The surface covered by this nanobody is a helix rich in acidic residues and glutamines, the loop that follows it, and a short strand. It belongs to the target, a TIGR03792 family protein from Eubacteriales.

Target sequence: MELKHINKLEKPIAVEEIRVMVSPDWVDRWVELDDEVWTSRLKVSEGFLGKEIWISRDVPGEINVVIYWADYDIWQSHDKSGWCIELDQQMEQRMEGHLLSMEFKFKKNQNFKCYEMSNL

Starting nanobody: QVQLVESGGGLVQAGGSLRLSCGASGTIDSVLIMGWYRQASGKQRELVASITIGGSTIYADSVKGRFTISRDNAKNTVYLQMNSLKPEDTAVYYCKALVRQGSINEFYWGQGTQVTVSS

Structure prediction before any mutation:
Amino acid sequence: MELKHINKLEKPIAVEEIRVMVSPDWVDRWVELDDEVWTSRLKVSEGFLGKEIWISRDVPGEINVVIYWADYDIWQSHDKSGWCIELDQQMEQRMEGHLLSMEFKFKKNQNFKCYEMSNL
Amino acid sequence: QVQLVESGGGLVQAGGSLRLSCGASGTIDSVLIMGWYRQASGKQRELVASITIGGSTIYADSVKGRFTISRDNAKNTVYLQMNSLKPEDTAVYYCKALVRQGSINEFYWGQGTQVTVSS
């Protein structure tokens, strides 16, 4: 079957999804710090494809982060190398006690077959 | 389900030394970051030092060169060696840890230990 509008990605990808809880009045500060500390480093990392940040309208202080990786094992190699934990350490310091928790919602040992199309 | 227990606080004269310890126990997959905060009377709690599971450290400017953080990953224990103590180091010192439990990383606090530095 031929698809005319949506595109099948050539290779399966991994998806990292994190629910972050911060003090509600620190959400905007968290976004600014996350860009400076995390996004700046992620964008030059092997296998990084993209990142989205979703601010909850229903739960004050809830932030959902979605990161797209070219491959699960490449993503895991970054985590195991220790630089991700060092960035967590920097975020903890700069959030001054207002970073409360990080829950990894999709810790699956797999790549997903994906289709996409965007008018963003 | 995680407990942090501090020890090693006390009264010491200026110029003296103390060594703080904090052990993490409970349902723990790993302890990703361990650290020490302090709170002097009437002031906000501030970071003193932290160390990652891989050994990377951060220190407050006020303690650099005088305090050394270290950890024993096998015991999930963090240490703070405090040398050349000053009266302004007087505070309650709190252990803090980022703990991985399954799919969640969560911060835990100890109950604190008093450090008093007399002139």

Every structure and every effect on binding described here is computed rather than measured. Residues are numbered sequentially along each chain, without an antibody numbering scheme.

At the start, the binder's CDR1, CDR2 and nearby framework face the target helix, from Ile85 to Gln93. CDR3 reaches the target loop and pairs with the backbone of the strand, Leu100 to Phe104. Each mutant is built on the best design so far and compared with it.

The first mutant is Ser56Thr, in CDR2. Ser56 lies against target Glu86, hydrogen-bonds to it, and reaches target Gln89 through a backbone hydrogen bond. Swapping in threonine is predicted to leave the nanobody about as good a binder. Thr56 makes the same contacts, probably because it keeps the hydroxyl group. The starting design stays.

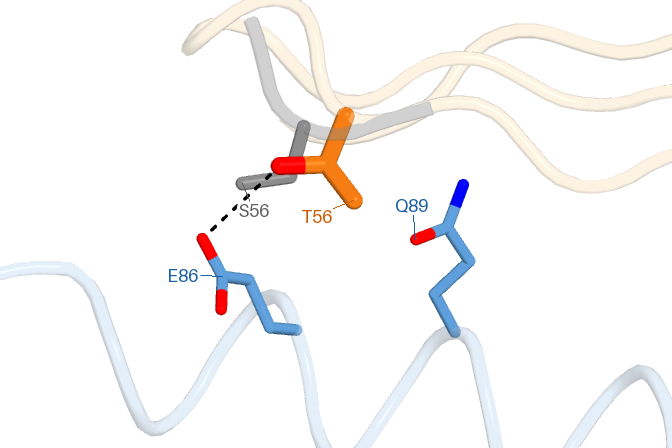
Ser56Thr beside target Glu86 and Gln89, with the old side chain in gray, the new one in orange and target residues in blue. In every panel, a dashed line is a polar contact in that particular model; a bond that most other predictions lack is treated as absent in the text.

Next comes Leu32Ile+Gly102Leu. Leu32, in CDR1, rests on target Ile85, while Gly102, in CDR3, has no lasting contact with the target. This mutant's affinity is estimated to be lower than that of the starting design, and it is dropped. Ile32 still meets target Ile85 and Leu102 finds no steady partner, so the contacts do not explain the loss.

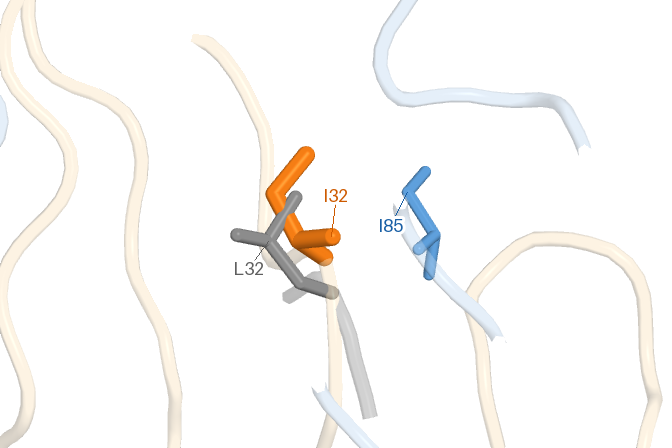
Leu32Ile beside target Ile85.

Ser103His changes a CDR3 residue whose backbone hydrogen-bonds to the backbone of target Phe104. The predicted result is a binder on par with the starting design, so serine stays. His103 loses that bond and only grazes target Tyr72, Phe104 and Lys107, which suggests that this particular bond is dispensable.

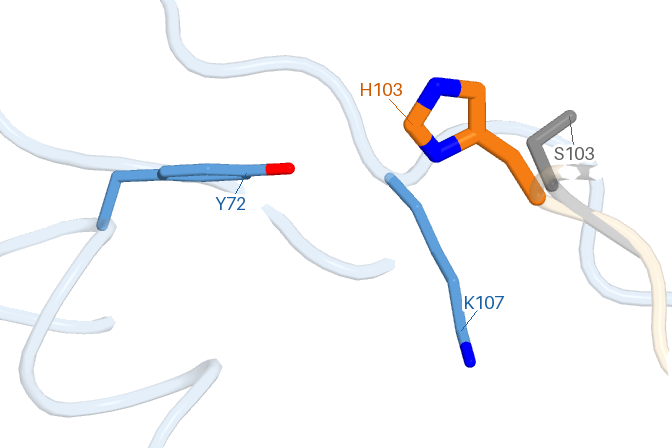
Ser103His near target Tyr72 and Lys107, with the old binder overlaid on the new pose.

In Ile58Met+Lys96Ile, both edits face the helix. Ile58, in CDR2, sits against target Gln89 and Gln93, and Lys96, in CDR3, forms a salt bridge with target Glu92. With these edits in place, the starting design is expected to be outperformed, and the pair is carried forward. Met58 keeps both glutamine contacts and adds target Gln90, while Ile96 only brushes target Glu92. The binder's framework Tyr37 also gains contact with target Glu96 and a hydrogen bond to the backbone of target Gly97. Broader packing may outweigh the lost salt bridge, but neither edit can be credited alone.

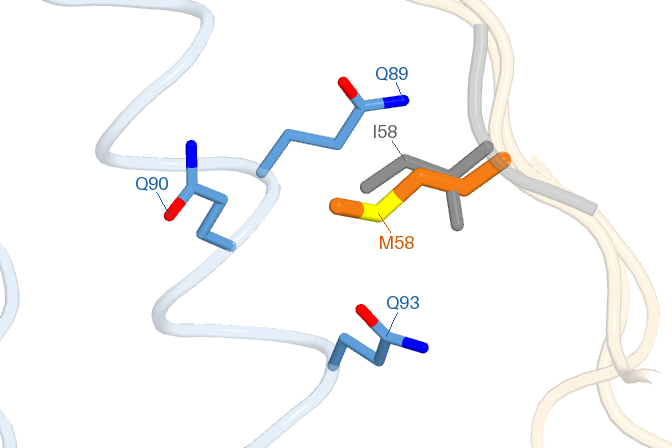
Ile58Met beside target Gln89, Gln90 and Gln93.

Ser50Phe replaces a CDR2 serine that hydrogen-bonds to target Gln89 through both its side chain and its backbone. The mutant shows far poorer predicted binding and is discarded. It cannot be placed reliably on the target, so its contacts are unknown. A large ring without a hydroxyl probably both removes a bond and crowds the helix.

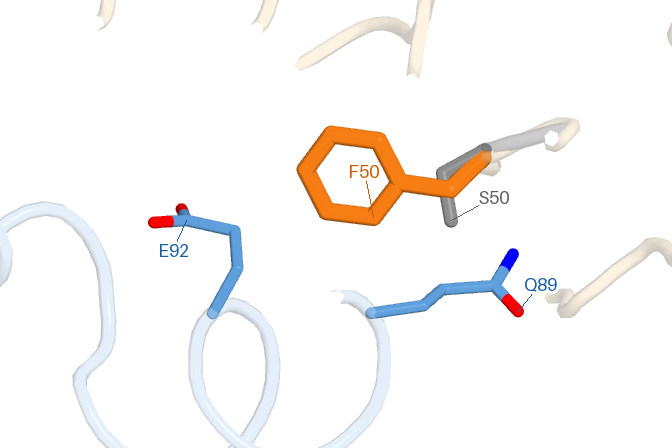
Ser50Phe overlaid on the earlier design's pose, near target Gln89 and Glu92.

Met58Tyr alters the residue lying across target Gln89, Gln90 and Gln93. Putting tyrosine here is predicted to make a much weaker binder, and methionine is retained. No trustworthy bound arrangement emerges. Since isoleucine and methionine are both accommodated, the site may accept aliphatic chains more readily than a broad, rigid ring.

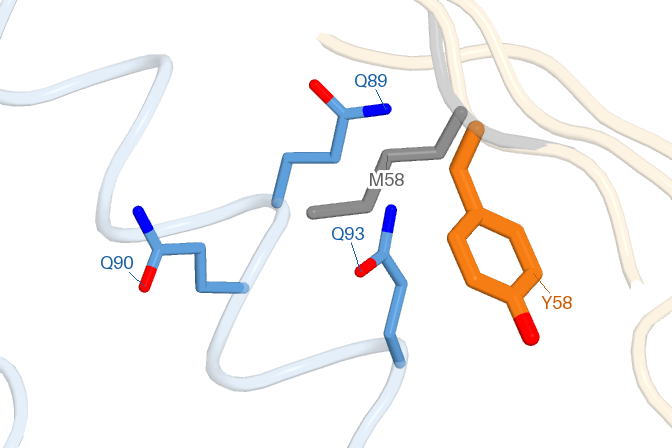
Met58Tyr with target Gln89, Gln90 and Gln93.

Ile51Pro changes a CDR2 residue that makes only glancing contact with target Gln89. Its affinity is estimated to be far below that of the best design so far, and the edit is dropped. The model finds no dependable binding position. Proline removes a backbone hydrogen-bond donor and restricts the chain, so it may distort the strand that presents the binder's Ser50 and Thr52.

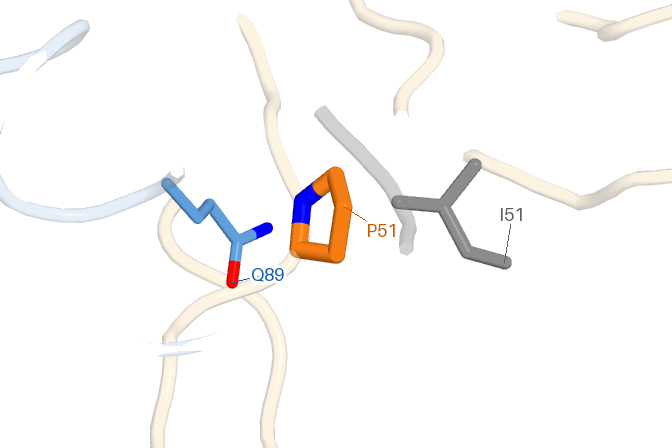
Ile51Pro overlaid on the earlier design's pose, near target Gln89.

Thr52Tyr+Ile104Val involves both sides of the site. Thr52, in CDR2, touches target Ile85 and Gln89, and Ile104, in CDR3, leans on target Glu103. The prediction is a far looser binder, with no clear placement on the target, and neither edit is kept. Crowding by tyrosine seems a likelier cause than the modest trimming to valine, although the two are not tested separately.

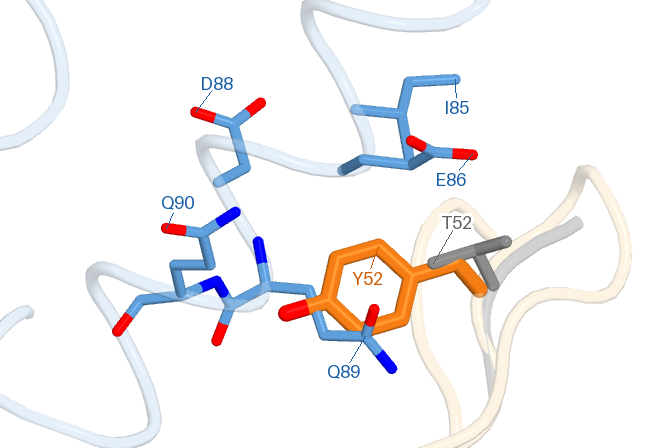
Thr52Tyr overlaid on the earlier design's pose, with target helix residues including Ile85 and Gln89.

Now consider Ser56Thr+Ser103Asn. Ser56 bonds to target Glu86 and Gln89, and Ser103 pairs with the backbone of target Phe104. If both edits go ahead, the mutant is expected to bind better than the best design so far, which it therefore replaces. Thr56 repeats the serine's contacts, while Asn103 keeps the backbone pairing and adds a side-chain hydrogen bond to the backbone of target Phe104. Ser56Thr alone makes little difference in the starting design, which points tentatively to the asparagine or to the combination.

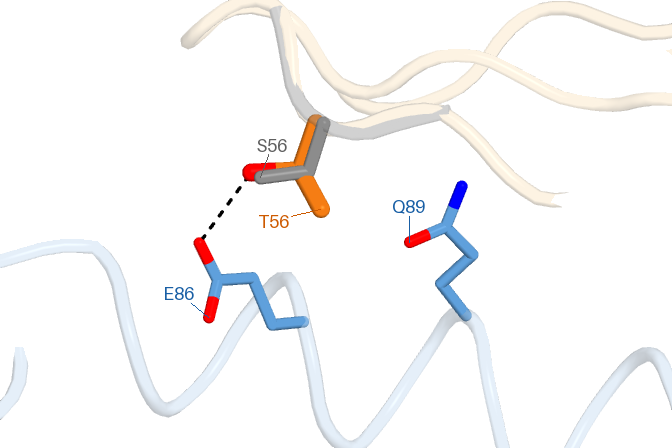
Ser56Thr beside target Glu86 and Gln89.

Ile33Lys+Ile104Glu exchanges two hydrophobic side chains for charged ones. Ile33, in CDR1, nestles among target Ile85, Asp88 and Gln89, and Ile104 touches target Glu103. The mutant shows much poorer computed binding, gives no reliable complex, and is set aside. Lysine may fit badly where isoleucine packs, even with an acid nearby, and the new glutamate may repel target Glu103. Either or both could be responsible.

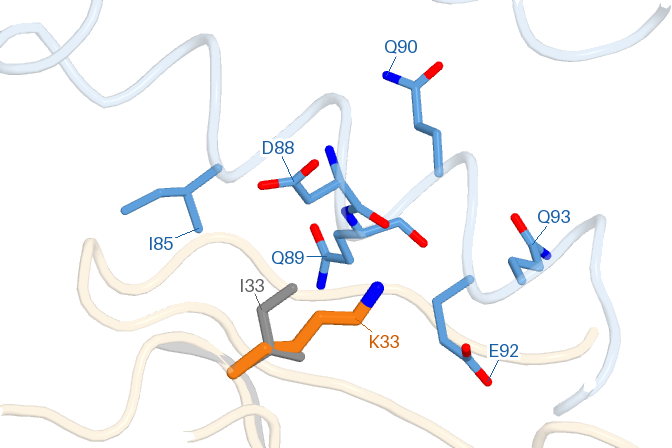
Ile33Lys overlaid on the earlier design's pose, with target helix residues including Ile85, Asp88 and Gln89.

Thr52Phe+Thr57Met lies wholly within CDR2. Thr52 contacts target Ile85 and Gln89, whereas Thr57 hardly reaches that glutamine. Swapping in the pair is predicted to leave a far weaker binder, so both threonines stay. Its position on the target is uncertain. Both mutants with a ring at binder position 52 fare badly, which suggests limited room there, though each carries a second edit.

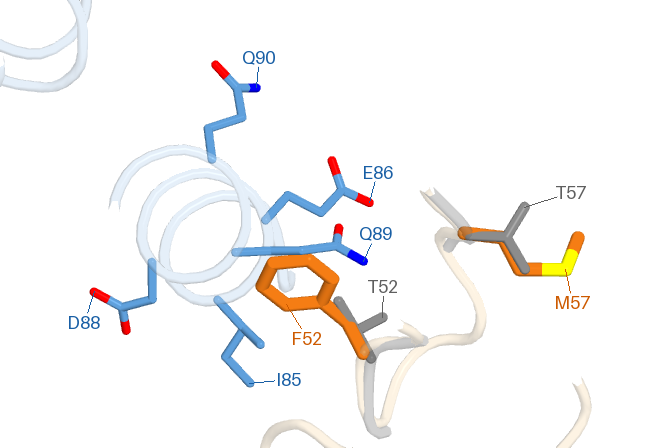
Thr52Phe+Thr57Met overlaid on the earlier design's pose, with target helix residues including Ile85 and Gln89.

Phe107Lys changes a CDR3 ring that lies against target Glu92, Leu99 and Leu100, with a backbone hydrogen bond to the last of these. The mutant's estimated affinity is lower than that of the best design so far, and phenylalanine stays. Lys107 keeps the backbone bond, forms a salt bridge with target Glu92, and hydrogen-bonds to the backbones of target Gly97 and Leu99. However, packing against both leucines disappears, as does the contact between binder Leu32 and target Ile85. The new polar bonds apparently do not repay the lost hydrophobic contact.

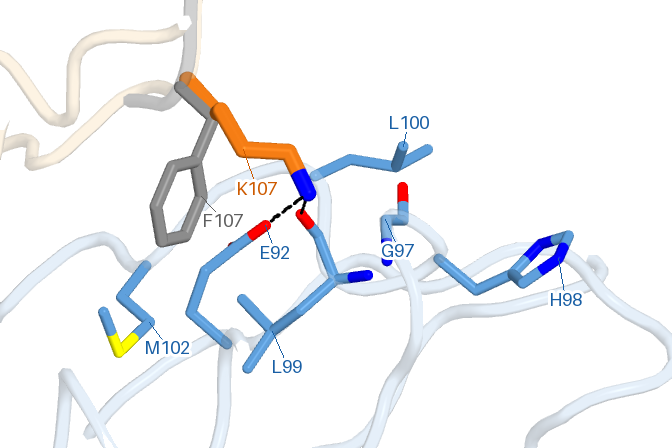
Phe107Lys among target residues including Glu92, Gly97, Leu99 and Leu100.

In Thr57Ala+Leu98Glu, the old threonine only skims target Gln89, while Leu98, in CDR3, rests on target Met102. The computed outcome is a much looser binder without a dependable bound structure, and the pair is dropped. A plausible cause is that glutamate trades a hydrophobic contact for a negative charge near the acidic helix, though the alanine may contribute.

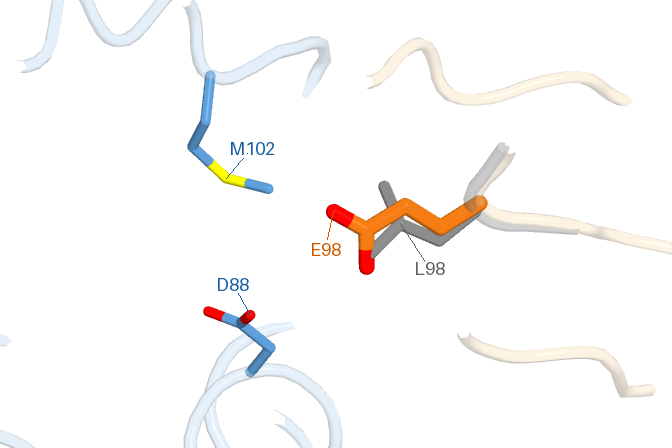
Leu98Glu overlaid on the earlier design's pose, near target Asp88 and Met102.

Glu106Arg reverses the charge of a CDR3 residue that touches target Ser101. With this edit, the best design so far is predicted to be outperformed, and arginine is carried forward. Arg106 touches the same serine, so no new contact explains the gain. A positive charge may simply suit this acidic surface better through longer-range attraction.

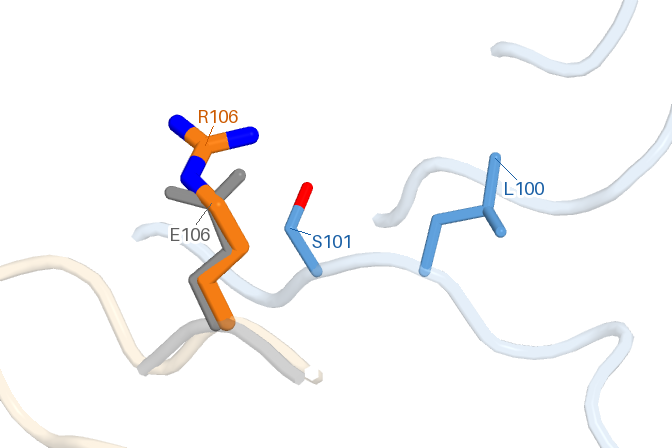
Glu106Arg beside target Leu100 and Ser101.

Asn103Ser restores the original residue where asparagine holds the backbone of target Phe104 through both its own backbone and its side chain. The mutant shows essentially unchanged predicted binding, so asparagine stays. Ser103 keeps only the backbone pairing, and binder Ile104 gains contact with target Ser101. The asparagine's extra bond thus seems unnecessary in this background, a reason for caution in crediting it with the earlier gain.

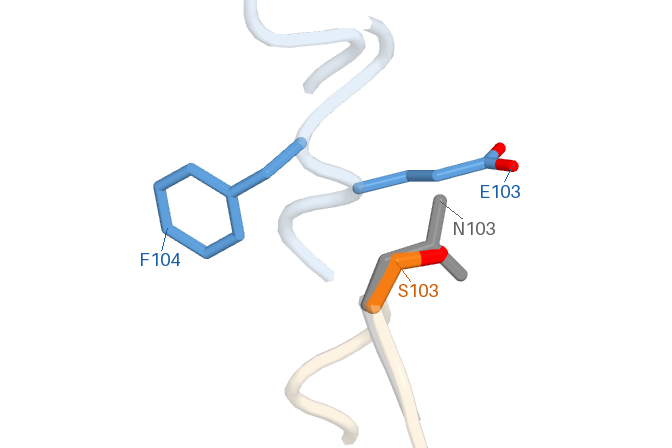
Asn103Ser beside target Glu103 and Phe104.

Leu98Asn+Asn103Thr replaces the leucine resting on target Met102 and the asparagine bonded to target Phe104. Swapping in these residues is expected to leave a much weaker binder, and neither is kept. Asn98 leaves target Met102 and instead touches and hydrogen-bonds to target Glu92, while Thr103 retains only the backbone pairing. Binder Tyr37 loses its packing and side-chain bond with target Glu92, and binder Arg45 loses a bond to the backbone of target Gly97, although binder Phe107 gains contact with target Ser101. Because position 103 tolerates other changes, losing Leu98 is the likelier cause.

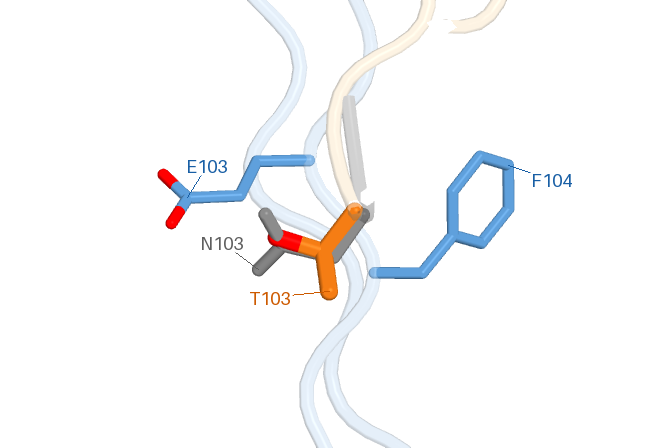
Asn103Thr beside target Glu103 and Phe104.

The best design overall is Ser56Thr+Ile58Met+Lys96Ile+Ser103Asn+Glu106Arg. It is predicted to bind far better than the starting nanobody, and its interface is modelled with confidence.

Final sequence: QVQLVESGGGLVQAGGSLRLSCGASGTIDSVLIMGWYRQASGKQRELVASITIGGTTMYADSVKGRFTISRDNAKNTVYLQMNSLKPEDTAVYYCIALVRQGNINRFYWGQGTQVTVSS

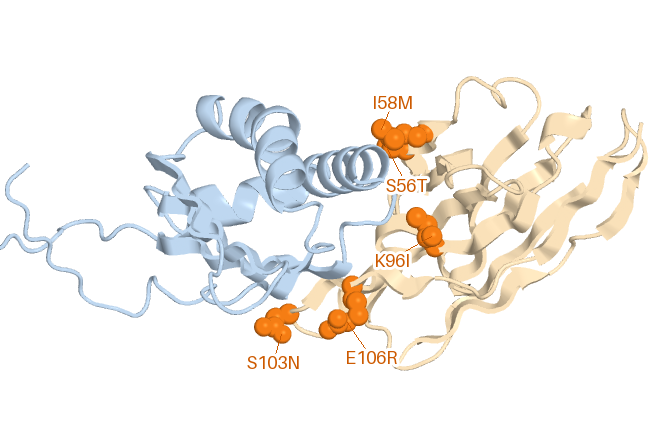
The whole final complex, with the target in pale blue, the binder in pale orange and the side chains that differ from the start as orange spheres.

Against the target helix, the predictions favor compact or flexible binder side chains. Ser50, Thr52 and serine or threonine at 56 surround target Gln89, while Ile33 and Met58 supply aliphatic packing. Met58 is favored together with Ile96, so a salt bridge to target Glu92 appears optional. Framework residues also take part: Leu47 meets the helix, Tyr37 spans helix and loop, and Arg45 and Trp109 reach target Gly97.

Along the target strand, the predictions favor backbone pairing through binder positions 103, 105 and 107, supported by hydrophobic Leu98 and Phe107. Position 103 accepts several polar side chains, and arginine is preferred to glutamate at 106. Single edits argue against aromatic rings at 50 and 58, proline at 51 and lysine at 107. Paired edits argue, less directly, against rings at 52, charges at 33 and 104, and polar replacements for Leu98. On this acidic target, the favored design gains positive charge where its hydrophobic packing stays intact.